User: Let me put both sequences down first. The target is UPF0473 protein GXX53_01210 from a Tissierellia bacterium, possibly just one domain of it.
Target: MRDKIVLLDEMGNEVEFEVVMKFGLDDSDYAVLLPVDDLENEMFLRFEIDENGKPILVPLDEYDKEYEVVKETYEEFKRERLQ
Starting antibody, VH and VL: VH: EVQLQQSGAELVKPGASVKLSCTASGFTSNLYPTHWVKQRPEQGLEWIGRINLRNGDTKYDPKFQGKATITADTSSNSAYLQLSSLTSEDTAVYYCSRSSLRYPFVYWGQGTLVTVSA VL: DIQMTQSPSSLSASLGGKVTITCKASQDVSNKLAWYQHKPGKGPRLLIHYASKLLPGIPSRFSGSGSGRDYSFSISNLEPEDIATYYCLQRTPPPTFGGGTKLEIK

Predicted complex (target, then binder):
């Protein structure tokens, strides 16, 4: 039984995702999501609070070192906990 | 009706600089970076760099360090590519592109031709 | 940078036929590989992402496969509108494109 979440895409359309994992690292909280129609392409997001005080998930920038650290952390958890 | 609208063609002399623009419409957020891509017929497509629209951070392919400068102005929903010290090697079509929540490099401008001619 | 070797550089095929284009990466790109169609005067059109996943609205006669360093792209039942140049893109930063394949239909 996997939790689901709805995000808005860049045009404001709803897109449904399955929540694979959530974890904290340093001072931030992260989510790993899978599109319900693409179960092999994990997406990495950071929990944030927008300018109106509402919680949002912001996709990690693949061009940042943060992305690599979060992805490596996820892969380690996946190997250690799901075996 | 998401669009990336690019500025018009440029004819410029060697040694000059040029600044190209890419204006976005129909996007509801700036969560996704804007990329610039160069196209020469014999070279195909080359990634120049990208700008993070939330914080202004940039990354460049090493081949374009010192040649290209990418900036953005969120108040006008625009990103810019400045090319300096132009040579004939810079004659190309330049595209801007954005990724989406789900897909890489999915939105593209129409391209801007830059011709460097003595 | 990861080098993408795309083959062939050009090809010619008959309507209704099938073609296959390959891209080989200089190192493992973990299926972070996309295929684009490019026609003169327009920006590239994304057809396939993550090696094999078609975008919505792309005909099923387009397909992609592969893993690791070796990737393939095929078009079956070729139609006149398929005349274009096709590119692979690996998206691990810095992203790099294959050299392109110009497709002609006779």
């Amino acid at each position: 039984m996997r939790d689901k979440i709805v995000l808005l895409d860049e045009m404001g359309n709803e897109v449904e995702f399955e929540v694979v994992m959530k974890f904290g690292l340093d001072d931030s909280d992260y989510a790993v999501l899978l599109p319900v129609d693409d179960l092999e392409n994990e997406m990495f997001l950071r929990f944030e609070i927008d300018e109106n005080g509402k919680p949002i998930l912001v996709p990690l920038d693949e061009y940042d070192k943060e992305y690599e650290v979060v992805k490596e952390t996820y892969e380690e958890f996946k190997r250690e906990r799901l075996q | 009706e998401v669009q990336l609208q690019q500025s018009g063609a440029e004819l410029v002399k060697p040694g000059a600089s040029v600044k190209l623009s890419c204006t976005a419409s129909g996007f509801t957020s700036n969560l996704y970076p804007t990329h610039w891509v160069k196209q020469r017929p014999e070279q195909g497509l080359e990634w120049i760099g990208r700008i993070n629209l939330r914080n202004g951070d940039t990354k460049y392919d090493p081949k374009f360090q010192g040649k290209a400068t990418i900036t953005a102005d969120t108040s006008s929903n625009s990103a810019y590519l400045q090319l300096s010290s132009l040579t004939s090697e810079d004659t190309a079509v330049y595209y801007c592109s954005r990724s989406s929540l789900r897909y890489p490099f999915v939105y593209w401008g129409q391209g801007t031709l830059v011709t460097v001619s003595a | 940078d990861i080098q993408m070797t795309q083959s062939p550089s050009s090809l010619s095929a008959s309507l209704g036929g099938k073609v296959t284009i390959t891209c080989k990466a200089s190192q493992d790109v973990s299926n972070k590989l996309a295929w684009y169609q490019h026609k003169p005067g327009k920006g590239p059109r994304l057809l396939i992402h993550y090696a094999s996943k078609l975008l919505p609205g792309i005909p099923s006669r387009f397909s992609g496969s592969g893993s690791g360093r070796d990737y393939s792209f095929s078009i079956s039942n070729l139609e006149p509108e398929d005349i274009a140049t096709y590119y692979c893109l690996q998206r691990t930063p810095p992203p790099t494109f294959g050299g392109g394949t110009k497709l002609e239909i006779k």
Residues are numbered straight along each chain. Where does the antibody sit?

Advisor: It is modelled across a mixed surface. The target offers hydrophobic strand residues (Leu7, Val15, Phe17, Met43, Val58, Pro59), an acidic loop around Glu10, another acidic stretch at Asp37, Asp38 and Glu40, and the segment Asp61 to Asp64. Arg46 and Lys71 are basic spots nearby. VH covers most of this, with VL over Asp38 to Asn41 and Glu62 to Tyr63. Everything here, structures and outcomes alike, is computed; none of it has been measured.

User: Start with G26L plus S100T, both on VH. Gly26 in CDR-H1 lightly touches target Glu10 and Met11, and Ser100 in CDR-H3 rests against Glu10. True or false: with this pair, the binder no longer binds the target as well as the current lead, which is the starting design.

Advisor: True; it is predicted to bind less well, so the starting design stays the lead. Leu26 now only grazes Met11, and Thr100 only grazes Glu10. Next door, VH Leu101 loses its contact with target Asp9 and its backbone hydrogen bond to Glu10. My inference is that extra bulk disturbs this snug region, though the pair can't be separated.

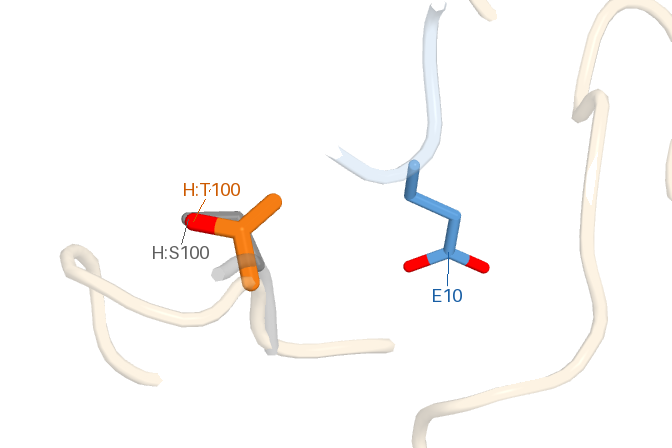
S100T on VH beside target Glu10, with the old side chain in gray, the new one in orange and the target in blue. Dashes in these pictures mark polar contacts in a single prediction; the text goes by what most predictions agree on, which may be fewer bonds.

User: Next, four VH edits: R54L, D57E, K59N and S100R. Arg54 in CDR-H2 forms a salt bridge with target Glu48 and covers Val58, though it also sits near the like-charged Arg46. Asp57 has no steady contact, Lys59 lies on Tyr63, and Ser100 rests on Glu10. Is this set something I'd regret ordering, binding-wise?

Advisor: Very probably; binding is predicted to get much worse, and the lead is unchanged. The model finds no reliable way to dock this design, so there are no new contacts to read. Leucine can't form the salt bridge that Arg54 made with Glu48, which may contribute, but four edits came together and none can be singled out.

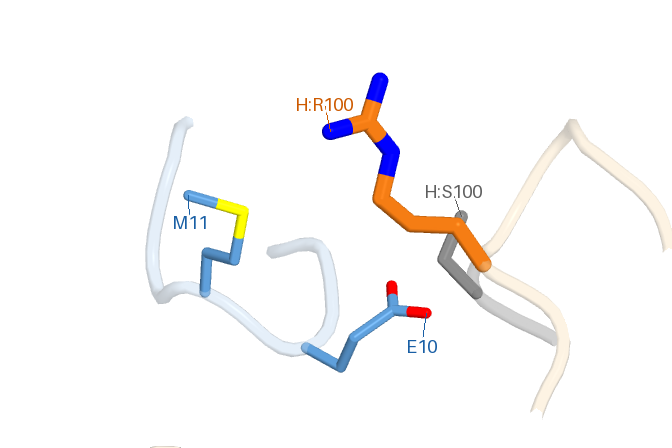
S100R on VH, drawn with target Glu10 and Met11.

User: Now a single edit, L101N on VH. Leu101 in CDR-H3 packs among target Asp9, Phe17 and Met43, and its backbone hydrogen-bonds to Glu10. Does L101N give this binder better affinity for the target than the current lead has?

Advisor: No, poorer affinity is predicted, and the lead holds. Asn101 keeps only Met43, and the backbone bond to Glu10 is gone. VH Thr28 and Tyr32 pick up contacts with Asp9 and Pro59, but VL Lys32 loses its links to Glu62 and Tyr67. The likely reason is polarity: asparagine is a poor match for Phe17 and Met43. As the only edit, it carries the result itself.

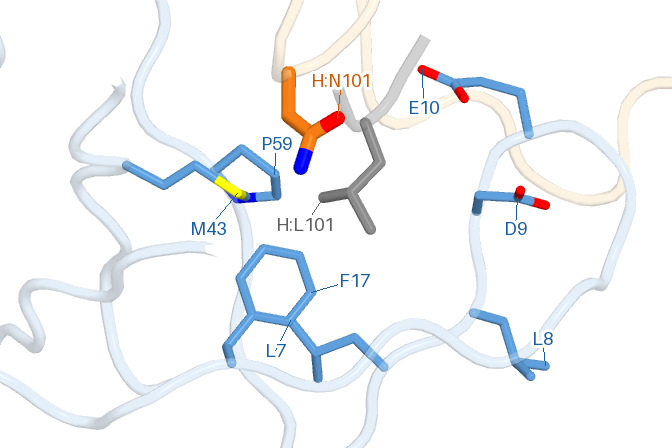
L101N on VH, among target Leu7, Leu8, Asp9, Glu10, Phe17, Met43 and Pro59.

User: Another CDR-H3 edit on VH: V106Q. Val106 has no steady contact with the target. True or false: with V106Q, the binder no longer binds the target as well as the current lead.

Advisor: False; it is predicted to bind better, and this design becomes the current lead. Gln106 itself just brushes Glu10. Elsewhere, VH Leu101 gains Leu7 and Arg102 gains Pro35, while VL gives up a couple of contacts. A polar side chain may suit the space beside an acid better than valine does, but such a light touch doesn't fully explain the gain.

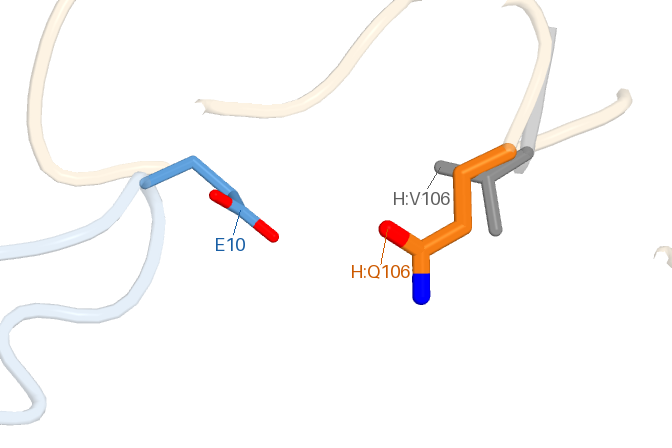
V106Q on VH, next to target Glu10.

User: From that lead, take F27Y, S29R and D57G on VH with H49I on VL. Phe27 packs against Glu10, and Ser29 skims it. Asp57 sits near the like-charged Asp64, and VL His49 lightly meets Asp38 and Asn41. Is that set something I'd regret ordering, binding-wise?

Advisor: Probably; binding is predicted to get worse, so the lead stays. Tyr27 still packs on Glu10, and Arg29 skims Leu8, Glu10, Ile56 and Leu57 without settling. Gly57 and Ile49 have no steady contact, and VH Leu101 loses Leu7. One plausible factor is that nonpolar isoleucine suits the polar surroundings of Asp38 and Asn41 less well than histidine, but the four edits can't be untangled.

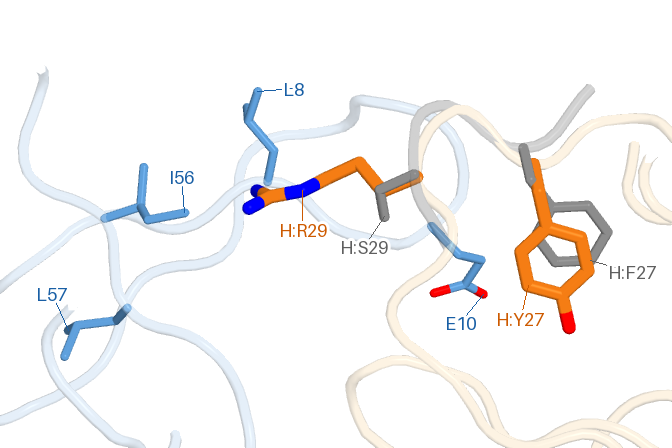
S29R and F27Y on VH, with target Leu8, Glu10, Ile56 and Leu57.

User: What about R50G on VH with K53F on VL? Arg50 in CDR-H2 makes salt bridges with Asp61 and Asp64 and lies against Tyr63. VL Lys53 in CDR-L2 loosely meets Asp38 and Glu40. Does the pair give this binder better affinity for the target than the current lead has?

Advisor: No, poorer affinity is predicted, and the lead doesn't change. Gly50 reaches nothing. Phe53 does pack on Asp37 and Asp38, and VL His49 gains a hydrogen bond to Asn41, but VL Pro93 lets go of Glu62. Both edits remove a positive charge facing acidic residues, which is the likeliest common cause, though their shares are unknown.

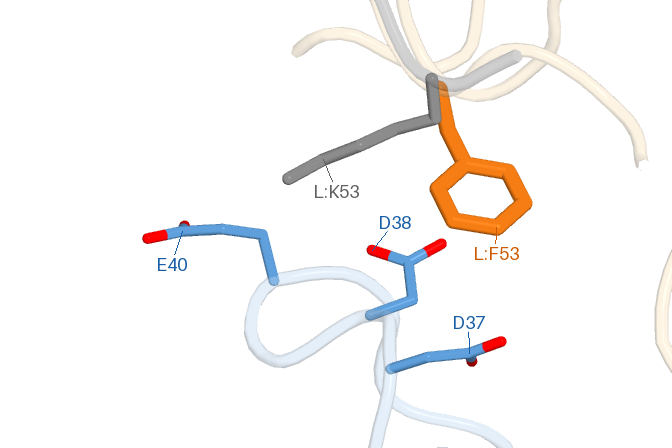
K53F on VL, facing target Asp37, Asp38 and Glu40.

User: Then F27K and R54K on VH with K32E and P93M on VL. Phe27 packs on Glu10; Arg54 bridges Glu48, covers Val58 and sits near Arg46. VL Lys32 lies close to the like-charged Lys71, and VL Pro93 packs on Glu62 and Tyr63. True or false: with these four, the binder no longer binds the target as well as the current lead.

Advisor: True; it is predicted to bind far less well, and the lead remains. Again no trustworthy docked arrangement emerges, so the contacts can't explain the drop. K32E does place a negative charge in the neighbourhood of Glu62, which could hurt, but that is only one candidate among four edits.

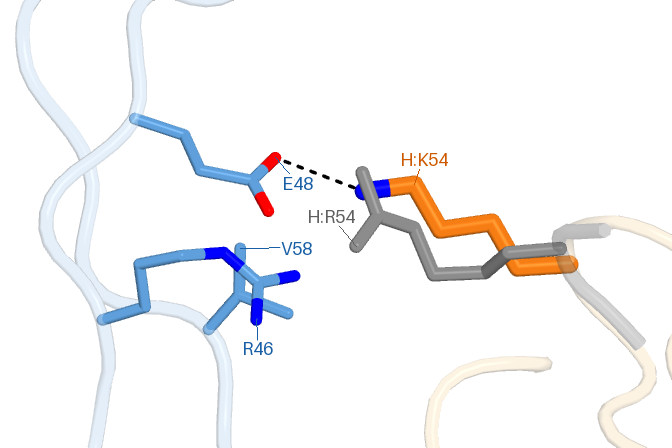
R54K on VH, with target Arg46, Glu48 and Val58.

User: Two VH edits next, Y32H and R50Y. Tyr32 in CDR-H1 packs on Glu10, while Arg50 holds Asp61 and Asp64 by charge and rests on Tyr63. Is this pair something I'd regret ordering, binding-wise?

Advisor: Very likely; binding is predicted to get much worse, and the lead stands. The new contacts look respectable: His32 hydrogen-bonds to Glu10 and also packs on Pro59, and Tyr50 hydrogen-bonds to Asp61 while packing on it and on Tyr63. But the salt bridges are gone, and an uncharged tyrosine probably can't make up for them. Leu31, Ser100 and Arg102 on VH also lose contacts. Even so, the size of the drop isn't fully accounted for.

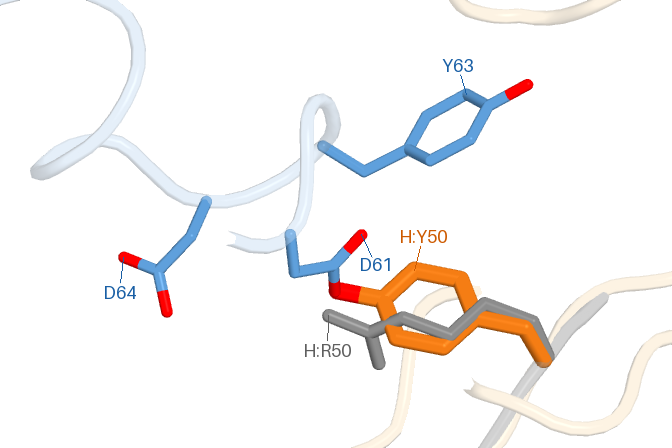
R50Y on VH, near target Asp61, Tyr63 and Asp64.

User: Try F27H and Y32F on VH with R91K and P93A on VL. Phe27 and Tyr32 both pack on Glu10. VL Arg91 in CDR-L3 hydrogen-bonds to Asn41, and VL Pro93 covers Glu62 and Tyr63. Does this set give the binder better affinity for the target than the current lead has?

Advisor: No, much poorer affinity is predicted, and the lead is kept. His27 gains a hydrogen bond to the backbone of Glu10 and touches Met11, Phe32 still packs on Glu10, and Lys91 forms a salt bridge with Glu62. Against that, VH Thr28 loses its side-chain bond to Glu10's backbone and its contact with Met11, and the smaller Ala93 covers only Tyr63. Those losses seem too modest to explain so large a fall.

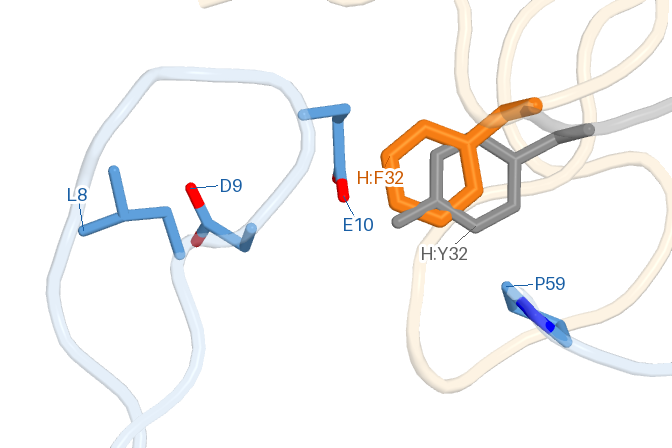
Y32F on VH, with target Leu8, Asp9, Glu10 and Pro59.

User: Now K59F, L101I and Y107N on VH, plus H49Y on VL. Lys59 lies on Tyr63. Leu101 packs against Leu7, Asp9, Val15, Phe17 and Met43, with its backbone bonded to Glu10. Tyr107 hydrogen-bonds to Glu10 and packs on it, and VL His49 skims Asp38 and Asn41. True or false: with these, the binder no longer binds the target as well as the current lead.

Advisor: True; weaker binding is predicted, and the lead carries on. Phe59 still covers Tyr63, and Tyr49 gains a hydrogen bond to Asp38. Ile101 keeps most of its neighbours but loses Val15 and the backbone bond. Asn107 keeps its hydrogen bond yet no longer packs on Glu10, plausibly because it is much smaller than tyrosine. Which edit costs most can't be told.

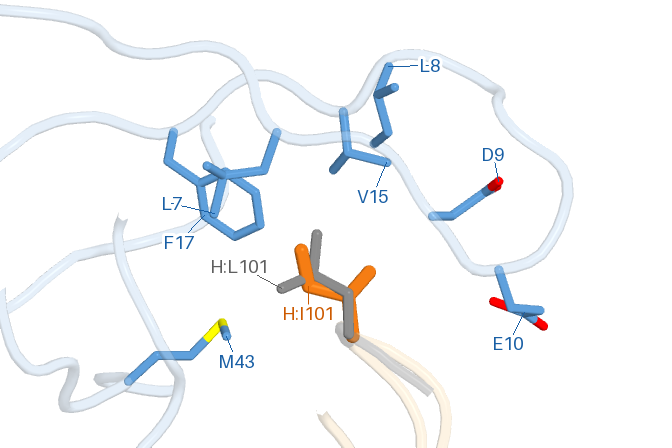
L101I on VH, among target Leu7, Leu8, Asp9, Glu10, Val15, Phe17 and Met43.

User: F27L and R102Y, both on VH. Phe27 packs on Glu10, and Arg102 in CDR-H3 lies on Pro35 and forms a salt bridge with Asp37. Is the pair something I'd regret ordering, binding-wise?

Advisor: Probably; binding is predicted to get worse, and the lead is unchanged. Leu27 still packs on Glu10. Tyr102 covers Phe17 and Pro35 but has no charge to pair with Asp37, which is a likely part of the loss. VH Tyr32 gains contacts with Leu8 and Asp9, while Thr28 loses its bond to Glu10's backbone and Leu101 loses Leu7.

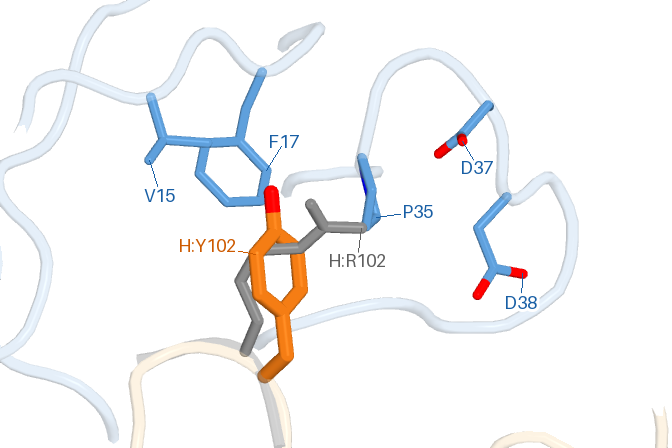
R102Y on VH, with target Val15, Phe17, Pro35, Asp37 and Asp38.

User: How about S100G on VH with P95A on VL? Ser100 rests on Glu10, and VL Pro95 in CDR-L3 packs on Tyr63. Does the pair give this binder better affinity for the target than the current lead has?

Advisor: Yes, better affinity is predicted, and this design is the new current lead. Gly100 only brushes Glu10, while Ala95 makes a backbone hydrogen bond to Tyr63. VH Arg50 also packs on Asp61. Alanine's backbone has more freedom to hydrogen-bond than proline's, so that new bond may help, but the two edits share the credit.

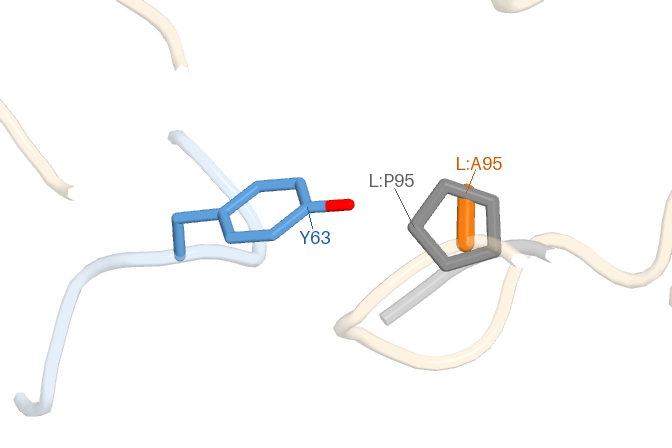
P95A on VL, beside target Tyr63.

User: A single VH edit on that lead: P104G, in CDR-H3. Pro104 has no steady contact. True or false: with P104G, the binder no longer binds the target as well as the current lead.

Advisor: False; it is predicted to bind about as well, and the lead is left as it was. Gly104 doesn't reach the target either, which fits the flat result. Around it, VL Lys32 and Arg91 gain salt bridges with Glu62, Arg91 drops its bond to Asn41, and VH Arg102 trades Val15 for Phe17.

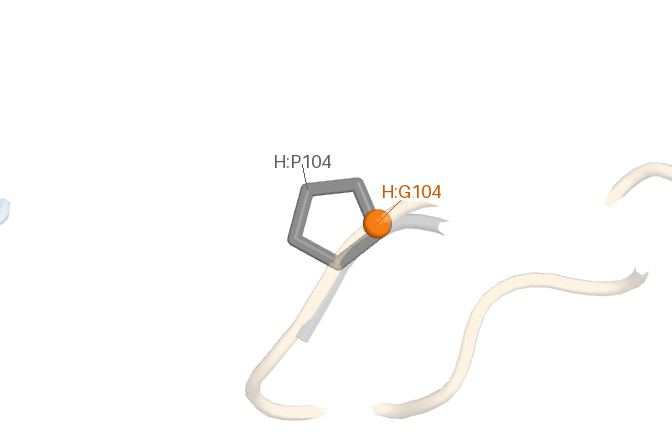
P104G on VH, where no target residue is close enough to be drawn.

User: And S29T on VH? In this lead, Ser29 in CDR-H1 has no steady contact. Is S29T something I'd regret ordering, binding-wise?

Advisor: Not really; binding is predicted to be about unchanged, so the lead isn't replaced. Thr29 just skims Glu10. VH Lys59 settles on Tyr63, while Asp57 comes near the like-charged Asp64. Serine and threonine are both small and polar, so a small effect is unsurprising.

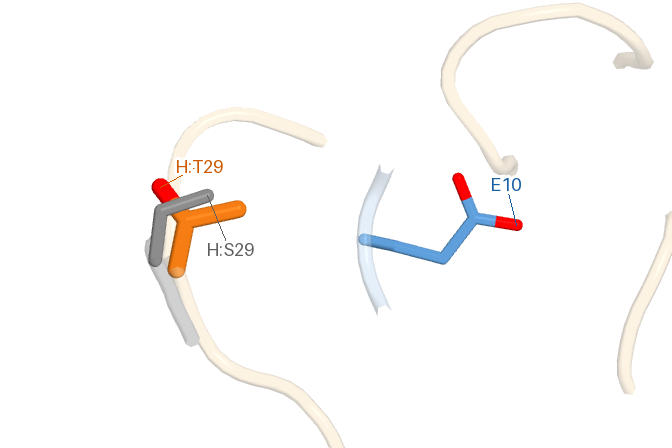
S29T on VH, near target Glu10.

User: Next, R50E on VH with P93R on VL. Arg50 packs on Asp61 and Tyr63 and bridges Asp61; VL Pro93 packs on Glu62 and Tyr63. Does the pair give this binder better affinity for the target than the current lead has?

Advisor: No, poorer affinity is predicted, and the lead stays put. Glu50 still rests on Tyr63 but now faces Asp61 with the same charge, and that repulsion is the likeliest problem. Arg93 hovers near Asp61, Glu62, Tyr63, Asp64 and Glu68 without a firm contact. VL Arg91 does gain a salt bridge with Glu62, while VH Arg54 loses Val58.

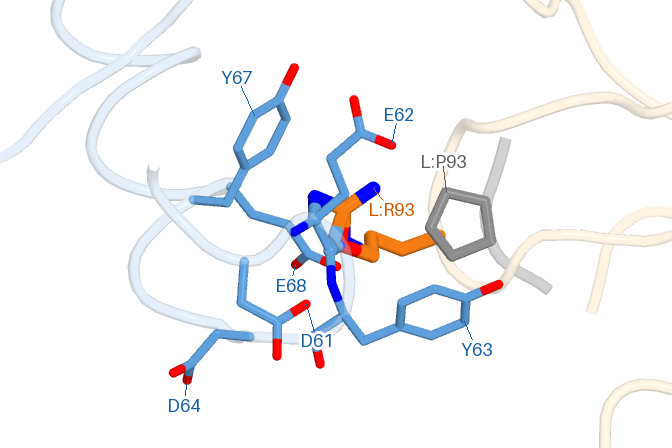
P93R on VL, surrounded by target Asp61, Glu62, Tyr63, Asp64, Tyr67 and Glu68.

User: Now L31F, Y32T and P104F on VH with K32R on VL. Leu31 in CDR-H1 packs on Val58 and Pro59, Tyr32 on Glu10 and Pro59. Pro104 has no steady contact, and VL Lys32 sits near Lys71. True or false: with this set, the binder no longer binds the target as well as the current lead.

Advisor: False; it is predicted to bind better, and it takes over as the current lead. Phe31 covers Ile56 as well as Val58 and Pro59, and VL Arg32 forms a salt bridge with Glu62 despite staying near Lys71. Thr32 touches nothing steadily, and Phe104 grazes Tyr63. VH Thr28 also gains a bond to Asp9's backbone. Phenylalanine's larger hydrophobic surface is a reasonable part of the explanation, but no single edit is isolated.

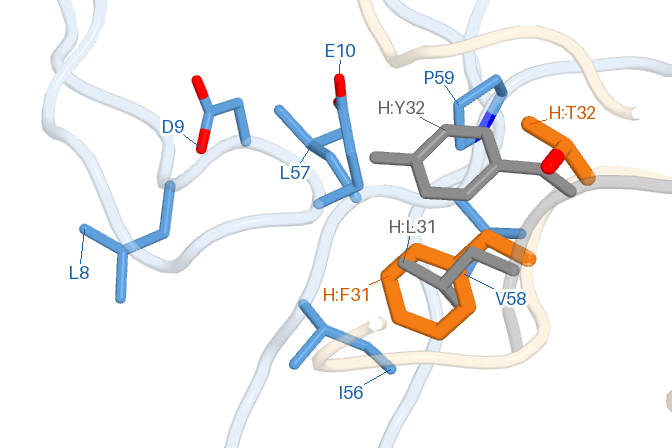
L31F and Y32T on VH, with target Leu8, Asp9, Glu10, Ile56, Leu57, Val58 and Pro59.

User: From there, P33N and R102Y on VH. Pro33 in CDR-H1 packs on Asp61; Arg102 packs on Val15 and Pro35 and bridges Asp37. Is the pair something I'd regret ordering, binding-wise?

Advisor: Probably; binding is predicted to get worse, and the lead keeps its place. Asn33 and the nearby VH Asn52 both hydrogen-bond to Asp61, but Arg50 no longer packs there. Tyr102 holds only Pro35, and losing the charge pair with Asp37 is again a likely factor.

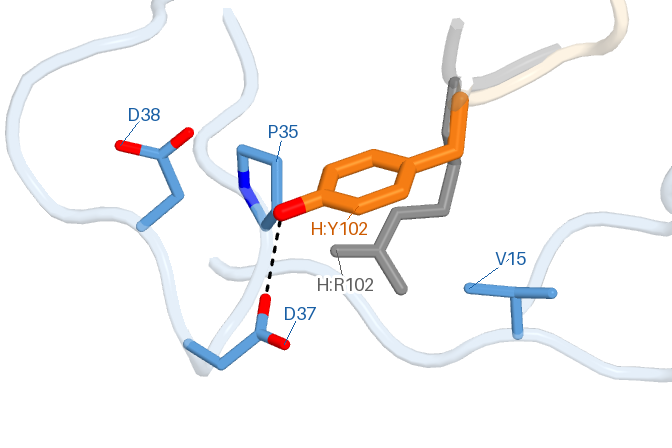
R102Y on VH, with target Val15, Pro35, Asp37 and Asp38.

User: So which design comes out on top?

Advisor: The one carrying L31F, Y32T, S100G, P104F and V106Q on VH, with K32R and P95A on VL. It is predicted to bind far better than the starting design.
Final antibody, VH and VL: VH: EVQLQQSGAELVKPGASVKLSCTASGFTSNFTPTHWVKQRPEQGLEWIGRINLRNGDTKYDPKFQGKATITADTSSNSAYLQLSSLTSEDTAVYYCSRSGLRYFFQYWGQGTLVTVSA VL: DIQMTQSPSSLSASLGGKVTITCKASQDVSNRLAWYQHKPGKGPRLLIHYASKLLPGIPSRFSGSGSGRDYSFSISNLEPEDIATYYCLQRTPPATFGGGTKLEIK

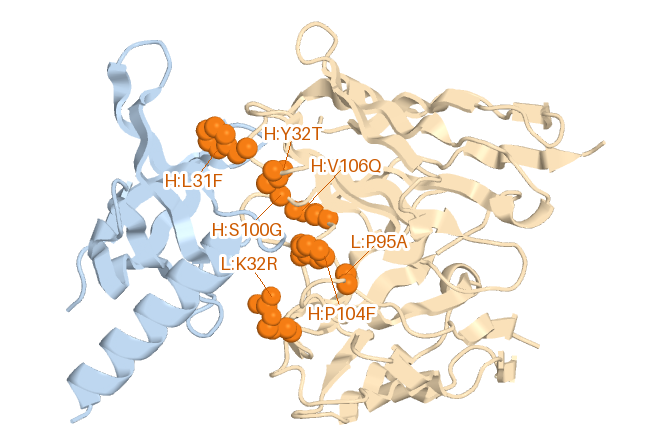
The whole final complex, with the target in pale blue, the binder in pale orange and the side chains that differ from the start as orange spheres.

User: What does this target want from a binder?

Advisor: The predictions favor positive charge placed against its acids. On VH, that means arginine at 50 for Asp61, at 54 for Glu48 and at 102 for Asp37. Every replacement tried at these positions sat in a weaker design, though always with other edits. On VL, Arg32 pairs with Glu62 in the final model, and Lys53 faces Asp38 and Glu40.

The hydrophobic strands want a fitted, nonpolar side chain at VH 101. Leucine is the best supported choice, since asparagine alone weakened predicted binding. Phe31 suits Ile56, Val58 and Pro59. Around Glu10, the predictions favor keeping Phe27 and Tyr107, a small residue at VH 100, and glutamine at 106, the one gain traced to a single edit. On VL, proline at 93 and alanine at 95 serve Tyr63.

Avoid acidic side chains facing Asp61 or Glu62, polar ones in the Leu101 pocket, and bulk at VH 100. VH 29 and 104 look forgiving, since a small change at each made little predicted difference. And don't judge by new contacts alone: several weaker designs gained hydrogen bonds while losing a salt bridge or good packing.